# Reshaping a minibinder against a bacterial phosphocarrier protein

This site on a bacterial phosphocarrier protein posed a mixed chemical problem. A strand edge offered backbone hydrogen bonds, while the neighbouring loop and helix displayed hydrophobic side chains among charged ones. A binder had to cover the greasy surface without stripping water from charges it could not compensate.

The target sequence was: MESRVSFLSTKMLTKEVTIINKLGLHARASAKLTRLANQFQSEVWLTRNGRKVNAKSIMGVMTLAANKGSIIEIEVAGIDEFEALQALTTLINDHFGEGE

The starting minibinder, 93 residues long, was: PERVVLDKFEEKIMAEATEILKKALEKGATPKEIEKIVEKIIKKARKRMKKKGYSEEYFEEMREVIIRQAENMQIRHKEKREREEGGEGEENQ

Structure prediction before any mutation:
């Protein structure tokens, strides 16, 4: 295995996810997303329709106005980046724990 | 490109790799043992991606992400042990 230098540290992991809960990224879902993102050391960004916001800011997340069916991109970078990506994807796919 | 896009299949490869590495680190795997485990993970990932029709360029990106994940996990594991060792000395007041 060859040692790596700074090149890898500049790339972000990205994944598209679809909002599937009935109410979308309303206040409660946005708070859950923000709280989860803040558990990670990694940077976490969300993009919808060219608008990029910090996932660790509830005000930022609310401004996405992502309704059910919206496609967002999650971008992560940091020491726990994959764990952050996986956790956020799971939360979204679990309808933010709302049952619908 | 400054981004590596993971689709569902690639994310599954990463999740499986992460679980394997987590168990090895919990059992006290040395850096050399981790290196050999990573080589096996990469070899398997290449076969799976080739079967699914991914280009060699996509595989090389996946390889880089797997290596980066393994390095990150080793760093976090070392830091956790150092905190646990340092935290045992509570101040007596």
């Amino acid at each position: 295995m060859e040692s790596r230098v700074s090149f890898l540290s500049t790339k972000m992991l990205t994944k598209e996810v679809t909002i599937i809960n009935k109410l979308g990224l309303h206040a409660r879902a946005s708070a859950k997303l923000t709280r989860l993102a803040n558990q990670f050391q990694s940077e976490v960004w969300l993009t919808r329709n060219g608008r990029k916001v910090n996932a660790k800011s509830i005000m930022g997340v609310m401004t996405l106005a992502a309704n059910k069916g919206s496609i967002i991109e999650i971008e992560v970078a940091g020491i726990d980046e994959f764990e952050a990506l996986q956790a956020l994807t799971t939360l979204i796919n679990d309808h933010f724990g709302e049952g619908e | 490109p400054e981004r590596v896009v993971l689709d569902k299949f690639e994310e599954k490869i990463m999740a499986e790799a992460t679980e394997i590495l987590k168990k090895a680190l919990e059992k006290g795997a040395t850096p050399k043992e981790i290196e050999k485990i990573v080589e096996k993970i990469i070899k398997k990932a290449r076969k799976r991606m080739k079967k699914k029709g991914y280009s060699e360029e996509y595989f090389e990106e996946m390889r880089e992400v797997i290596i980066r994940q393994a390095e990150n996990m080793q760093i976090r594991h070392k830091e956790k042990r150092e905190r646990e060792e340092g935290g045992e000395g509570e101040e007596n007041q």

Every structure and outcome here came from a model's prediction, and none from an experiment.

At the start, the binder's short strand paired with the backbone of target M12 and T14. Its first helix gathered E11, M14, A15 and T18 around target F82, and its third helix ran past target L13 to the region from G78 to E83. Each step mutated the best design so far, and only improvements were carried forward.

## Step 1: A15Y, I67V and R76K

With A to Y at position 15, I to V at position 67 and R to K at position 76, the binder's predicted hold on the target was far weaker. Binder A15 had nestled against target F82, which the much larger tyrosine only grazed, and the lysine lost arginine's contacts with target D80 and the I79 backbone. Position 67 had hardly touched the target. The blame could not be divided from this variant alone.

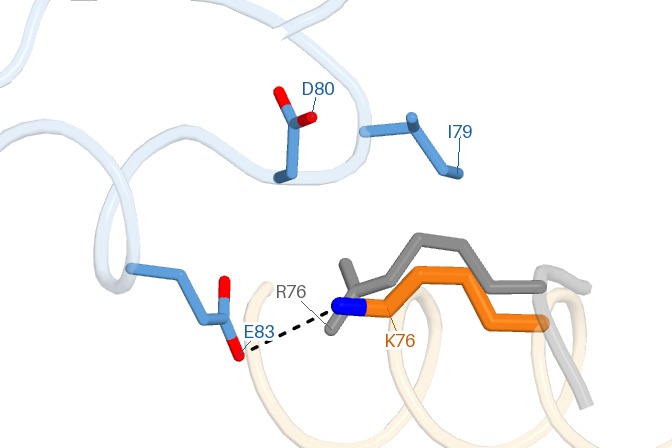
R to K at position 76 beside target I79, D80 and E83, with the old side chain gray, the new one orange and target residues blue. Throughout, dashed lines are the polar contacts of just the one model drawn; some don't hold up in repeat predictions, and the text doesn't count them.

## Step 2: R76K

Computed for R to K at position 76 alone: weaker binding to the target. Lysine kept the salt bridge to target E83 and still leaned on I79, but it neither hydrogen-bonded to the I79 backbone nor lay against D80. Positive charge alone was evidently not enough. The loss was smaller than in step 1, suggesting that the other mutations there had added a cost.

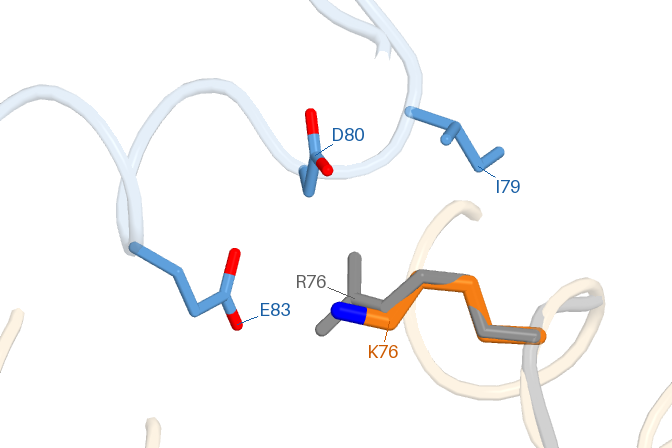
R to K at position 76, near target I79, D80 and E83.

## Step 3: V38L, Q69R and N72L

Our model estimated that V to L at position 38, Q to R at position 69 and N to L at position 72 greatly diminished binding. It could not place this variant reliably. Binder Q69 had hydrogen-bonded to target E83, and binder N72 to the backbone of target G78, a bond that a leucine side chain cannot make. Position 38 lay off the interface, and no single cause was isolated.

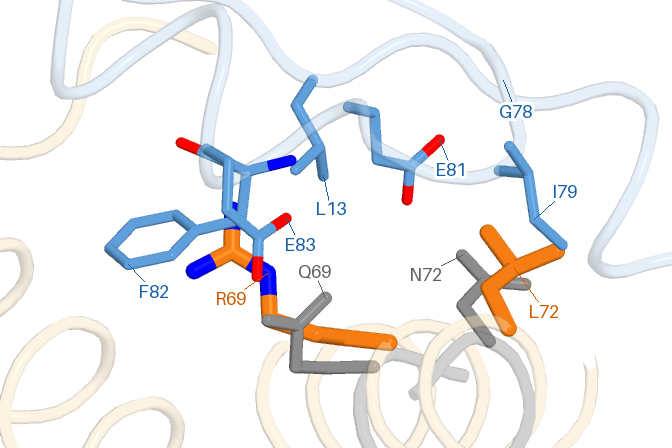
Q to R at position 69 and N to L at position 72, laid onto the earlier design's pose near target G78, I79 and E83.

## Step 4: M14W and V38G

In the variant with M to W at position 14 and V to G at position 38, the modelled hold was far weaker, and no trustworthy complex emerged. Flexible binder M14 had fitted against target F82. A rigid indole may have crowded that spot, or glycine may have destabilized the binder's second helix.

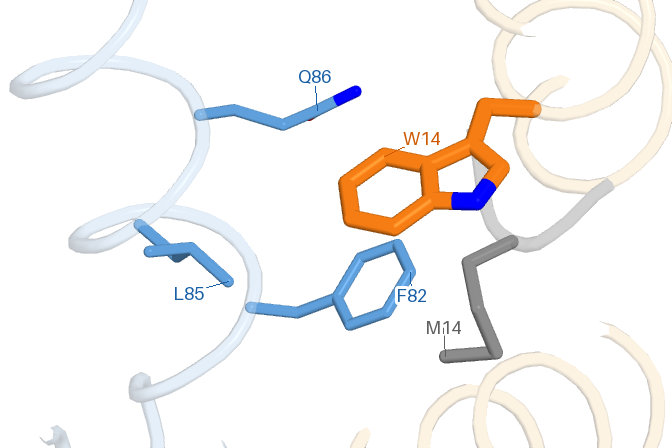
M to W at position 14, beside target F82, L85 and Q86.

## Step 5: V5R, E39L and I75Y

Tighter binding was computed for V to R at position 5, E to L at position 39 and I to Y at position 75. Binder V5 had only brushed target T14, whereas arginine reached target E73 to form a salt bridge. Tyrosine rested on target I79, as isoleucine had, and position 39 stayed out of contact.

Elsewhere, binder R3 settled against target T14, while a few contacts lapsed, including the hydrogen bond from binder N72 to target G78. The added charge pair and the broader aromatic face were both plausible sources of the gain. All three mutations were carried forward.

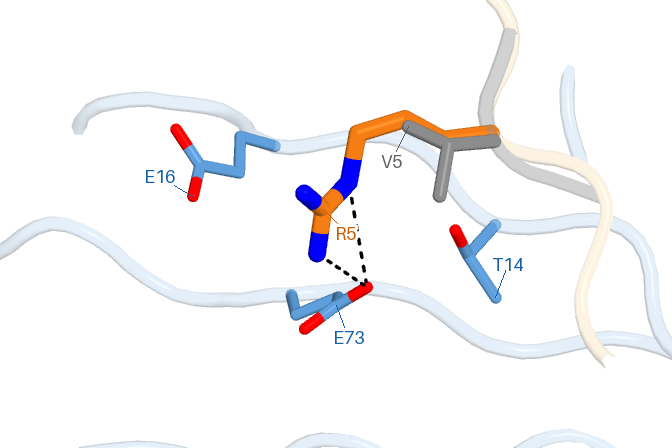
V to R at position 5, with target T14, E16 and E73.

## Step 6: R68H

Our model estimated that R to H at position 68 sharply diminished binding. The arginine had tied two parts of the target together, hydrogen-bonding to the backbone of L8 and K11 while pairing with E81. Histidine, shorter and mostly neutral, managed only a hydrogen bond to E81.

The binder's N-terminal end gained some packing, but its L6 lost a backbone hydrogen bond to target T14, and its E11 and A15 came away from target F82. The arginine therefore seemed to help seat the whole binder.

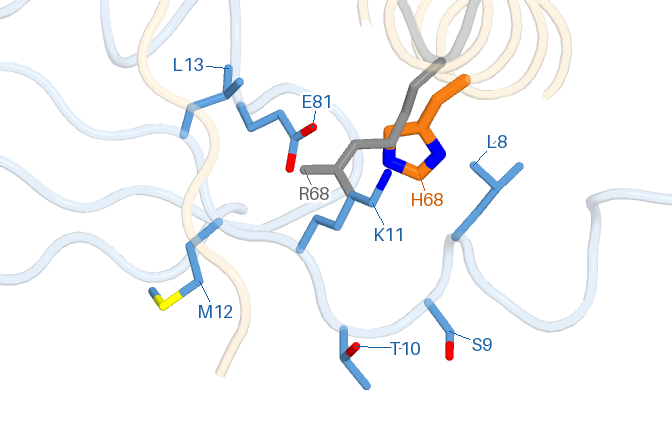
R to H at position 68, among target L8, K11 and E81.

## Step 7: M14L and R76V

With M to L at position 14 and R to V at position 76, the binder's predicted hold was weaker. Leucine preserved the contact with target F82. Valine still touched target I79 but gave up the backbone hydrogen bond, the packing against D80 and the salt bridge to E83. That made position 76 the likelier cause, although the leucine was not tested alone.

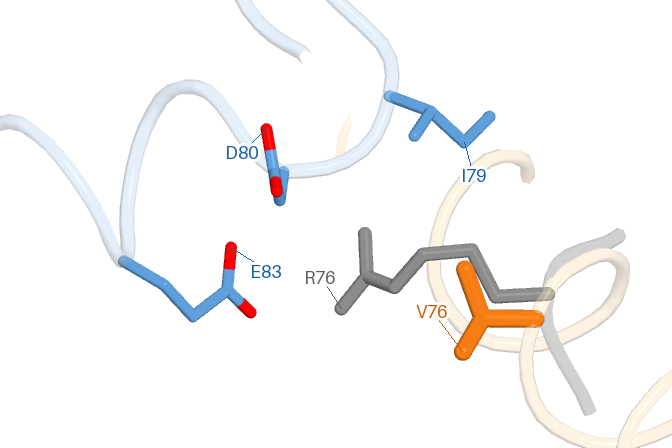
R to V at position 76, next to target I79, D80 and E83.

## Step 8: M14Y

Computed for M to Y at position 14: far weaker binding, with no dependable placement on the target. This time an aromatic residue was tested here by itself. Together with step 4, the result suggested that the space beside target F82 suited a pliable aliphatic chain much better than a bulky ring.

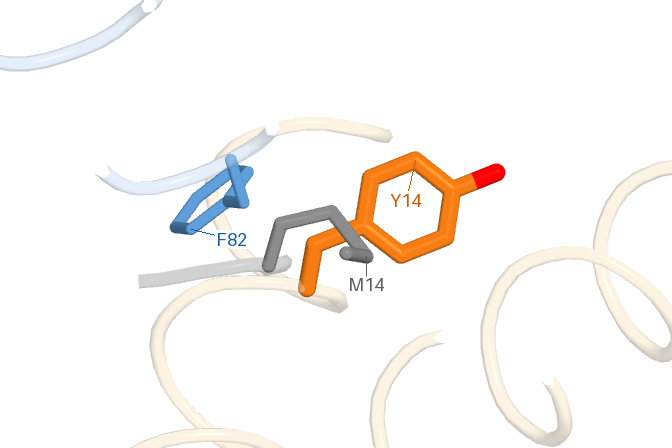
M to Y at position 14, beside target F82.

## Step 9: R3E, A15L and R68M

Our model estimated that R to E at position 3, A to L at position 15 and R to M at position 68 greatly diminished binding. The docking was too uncertain to read new contacts. Binder R3 had paired with target E73 and E75, and binder R68 with target E81, and neither replacement could form such salt bridges. Leucine also added bulk where alanine had met target F82. Any of these could have contributed.

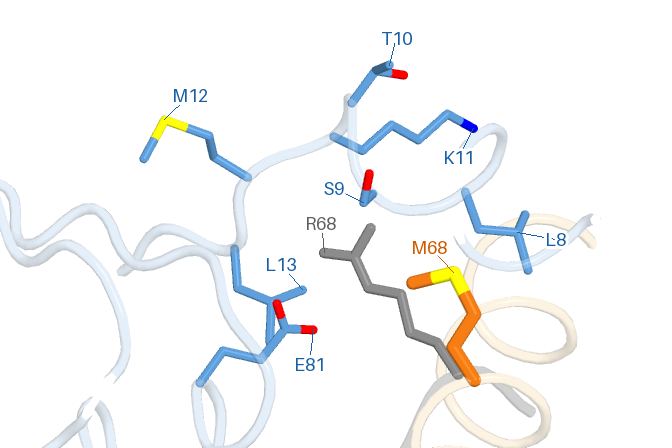
R to M at position 68, laid onto the earlier design's pose near target L8, K11 and E81.

## Step 10: E71Q and R76V

In the variant with E to Q at position 71 and R to V at position 76, the computed hold was far weaker. Valine again kept only the contact with target I79. Binder E71 had no lasting partner on the target, and glutamine merely skimmed target S3. The contacts did not explain why this pair fared worse than the pair in step 7.

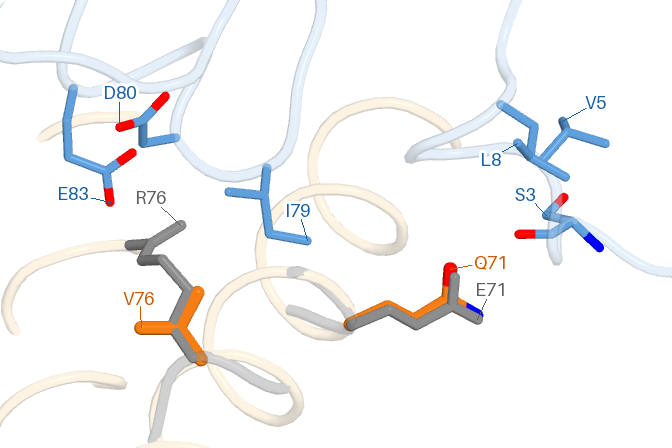
R to V at position 76 and E to Q at position 71, with target S3, I79, D80 and E83.

## Step 11: P1Q

Essentially unaltered binding was computed for P to Q at position 1. Proline had scarcely reached target T10, and glutamine found no stable partner, as is common at a chain end. Binder N72 regained its hydrogen bond to target G78 without evident benefit, and the mutation was not kept.

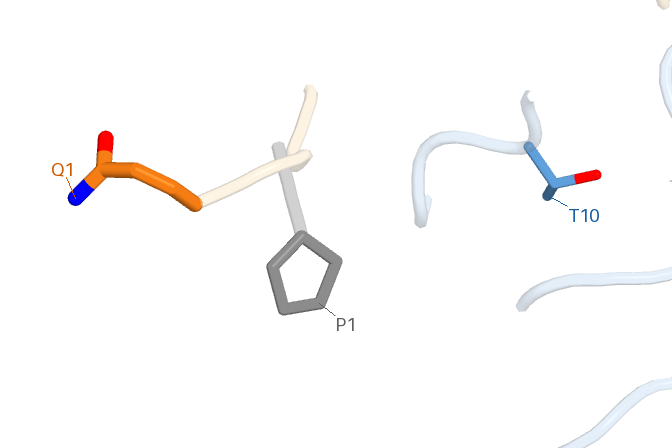
P to Q at position 1, near target T10.

## Step 12: N72I

Our model estimated that N to I at position 72 severely diminished binding, leaving no credible bound arrangement. In the best design so far, this asparagine lay against target I79 without a steady bond to G78, so a lost hydrogen bond was an incomplete explanation. Perhaps a branched, nonpolar side chain fitted poorly so close to the target loop's polar backbone.

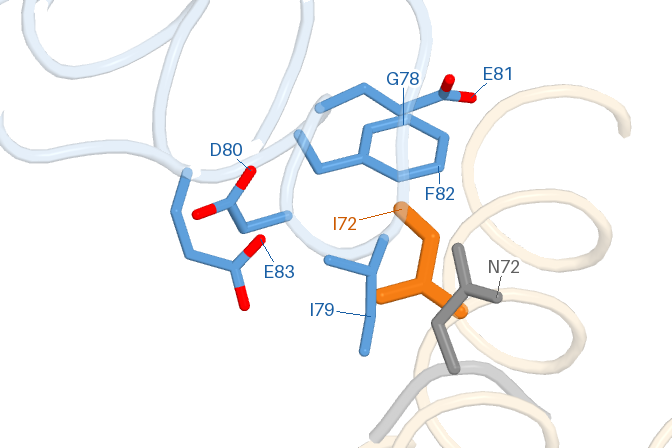
N to I at position 72, beside the target stretch from G78 to E83.

## Step 13: P1V, R3E and E64D

With P to V at position 1, R to E at position 3 and E to D at position 64, the predicted hold was far weaker. Valine gained contact with target M12, but binder E3 now faced the like charges of target E73 and E75. The shorter binder D64 also lost the salt bridge to target K11. These electrostatic costs probably outweighed the new packing.

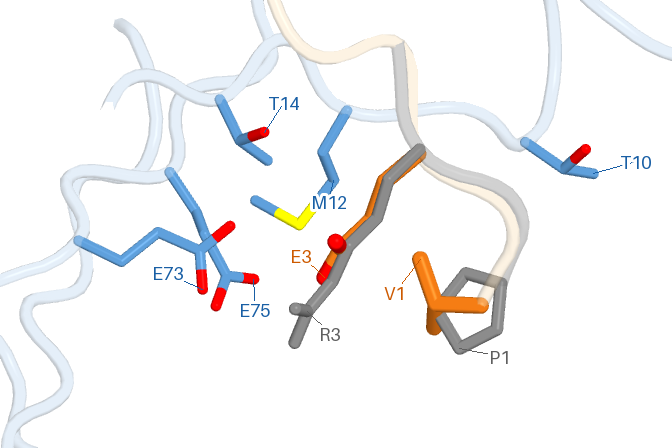
R to E at position 3 and P to V at position 1, with target M12, T14, E73 and E75.

## Step 14: E2D and R3H

Computed for E to D at position 2 and R to H at position 3: about the same binding. Aspartate kept the backbone pairing with target M12 but lost a salt bridge to target K11. Histidine stayed against target T14 and exchanged two salt bridges for packing and a hydrogen bond with target E75. It also removed a positive charge from near target K52. Position 3 thus appeared to tolerate a neutral hydrogen-bonding residue. Neither mutation was retained.

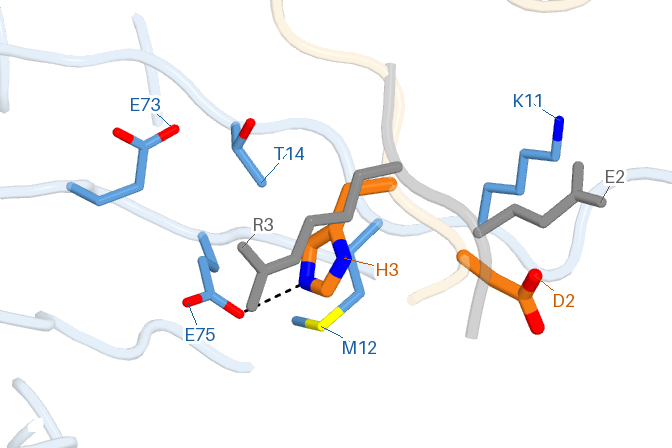
R to H at position 3 and E to D at position 2, with target K11, M12, T14, E73 and E75.

## Step 15: V4R, E11K and M73D

Our model estimated that V to R at position 4, E to K at position 11 and M to D at position 73 greatly diminished binding. With no reliable complex, the reasons were conjectural. Binder V4 had been central to the strand pairing, and binder E11 had formed a salt bridge with target K15, which lysine would repel. Position 73 hardly met the target, but aspartate could have unsettled the binder's third helix.

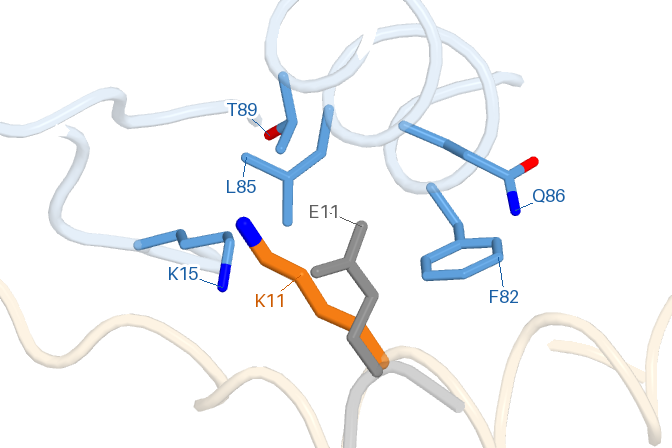
E to K at position 11, laid onto the earlier design's pose near target K15 and F82.

## Step 16: E11F

In the variant with E to F at position 11, the binder's predicted hold was stronger. Glutamate had touched target K15 and F82 and paired with the lysine's charge. Phenylalanine gave up that salt bridge, kept both packing contacts and extended to target L85, Q86 and T89. Covering this largely nonpolar patch was apparently worth more than the charge pair, and the mutation was carried forward.

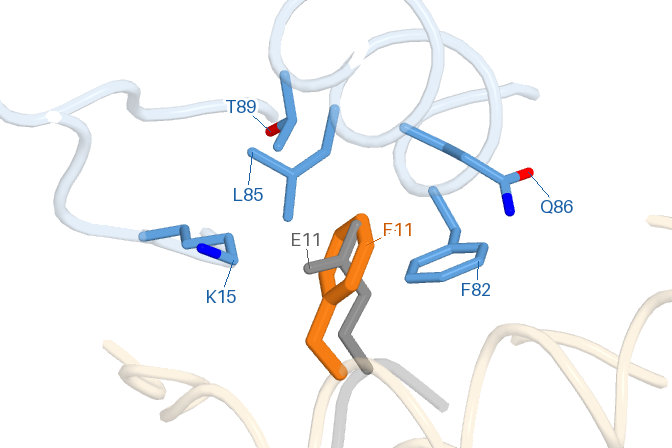
E to F at position 11, among target K15, F82, L85, Q86 and T89.

## Step 17: R76L

Roughly unaltered binding was computed for R to L at position 76. Leucine lost the salt bridge to target E83 and the hydrogen bond to the I79 backbone, yet lay against both I79 and D80. Lysine and valine had each lost the D80 contact, so covering both loop residues seemed to matter more than charge. Arginine stayed in the design.

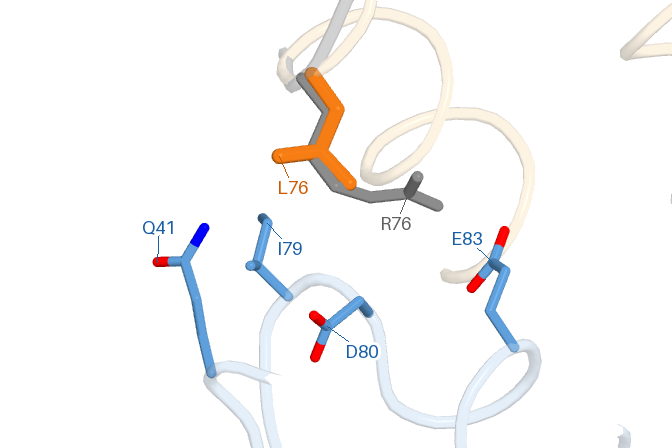
R to L at position 76, near target I79, D80 and E83.

## Step 18: K8D and E10T

Our model estimated that K to D at position 8 and E to T at position 10 boosted binding. Neither original residue had made lasting contact with the target, and the threonine made none either. Aspartate, however, formed a salt bridge with target K15, which had lost its acidic partner in step 16. Binder R3 also regained a salt bridge to target E73, while binder Q69 slipped off target F82. The aspartate was the likelier contributor, though it was not tested alone, and both mutations were kept.

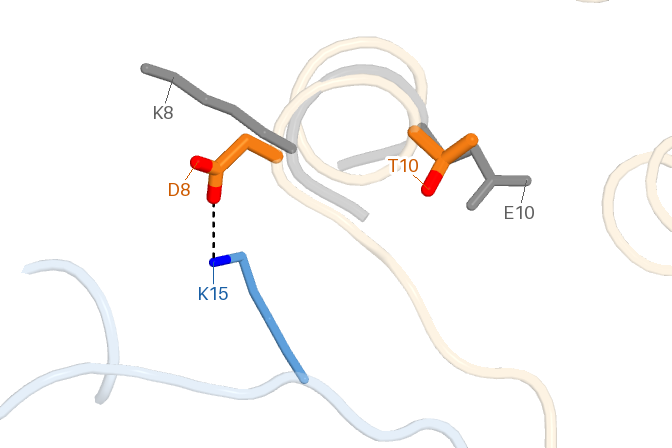
K to D at position 8 and E to T at position 10, with target K15.

## The resulting design

The best design overall came from step 18 and was predicted to bind far better than the start. It differed in carrying R5, D8, T10, F11, L39 and Y75.

Its sequence was: PERVRLDDFTFKIMAEATEILKKALEKGATPKEIEKIVLKIIKKARKRMKKKGYSEEYFEEMREVIIRQAENMQYRHKEKREREEGGEGEENQ

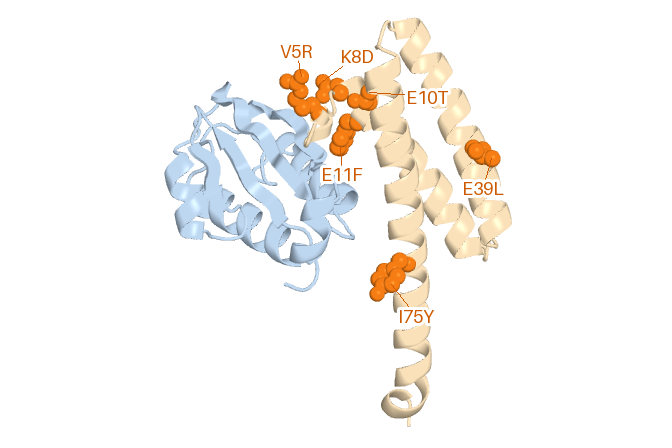
The final complex, with the target pale blue, the binder pale orange and side chains that differ from the start as orange spheres.

## What this target wants from a binder

The predictions favored a binder strand paired through positions 2, 4 and 6 with the backbone of target M12 and T14, next to a close hydrophobic fit around target F82. Phenylalanine at binder position 11 extended that fit toward target L85 and T89, while binder M14, A15 and T18 completed it. The preferred design placed acids at position 8, facing target K15, and at positions 61 and 64, facing target K11. Arginine or histidine served at position 3, opposite target E73 and E75.

Along the binder's third helix, the predictions favored arginine at position 68 for target E81 and the small, polar asparagine at position 72. Binder Q69 hydrogen-bonded to target E83, and binder Y75 covered target I79. Position 76 did best with a side chain that lay against both target I79 and D80, as arginine and leucine did.

The clearest things to avoid were tyrosine at position 14, histidine at 68, isoleucine at 72 and lysine at 76, each of which weakened predicted binding on its own. Glutamate at position 3, tryptophan at 14, bulky residues at 15 and valine at 76 also looked unfavorable, though they appeared only alongside other mutations.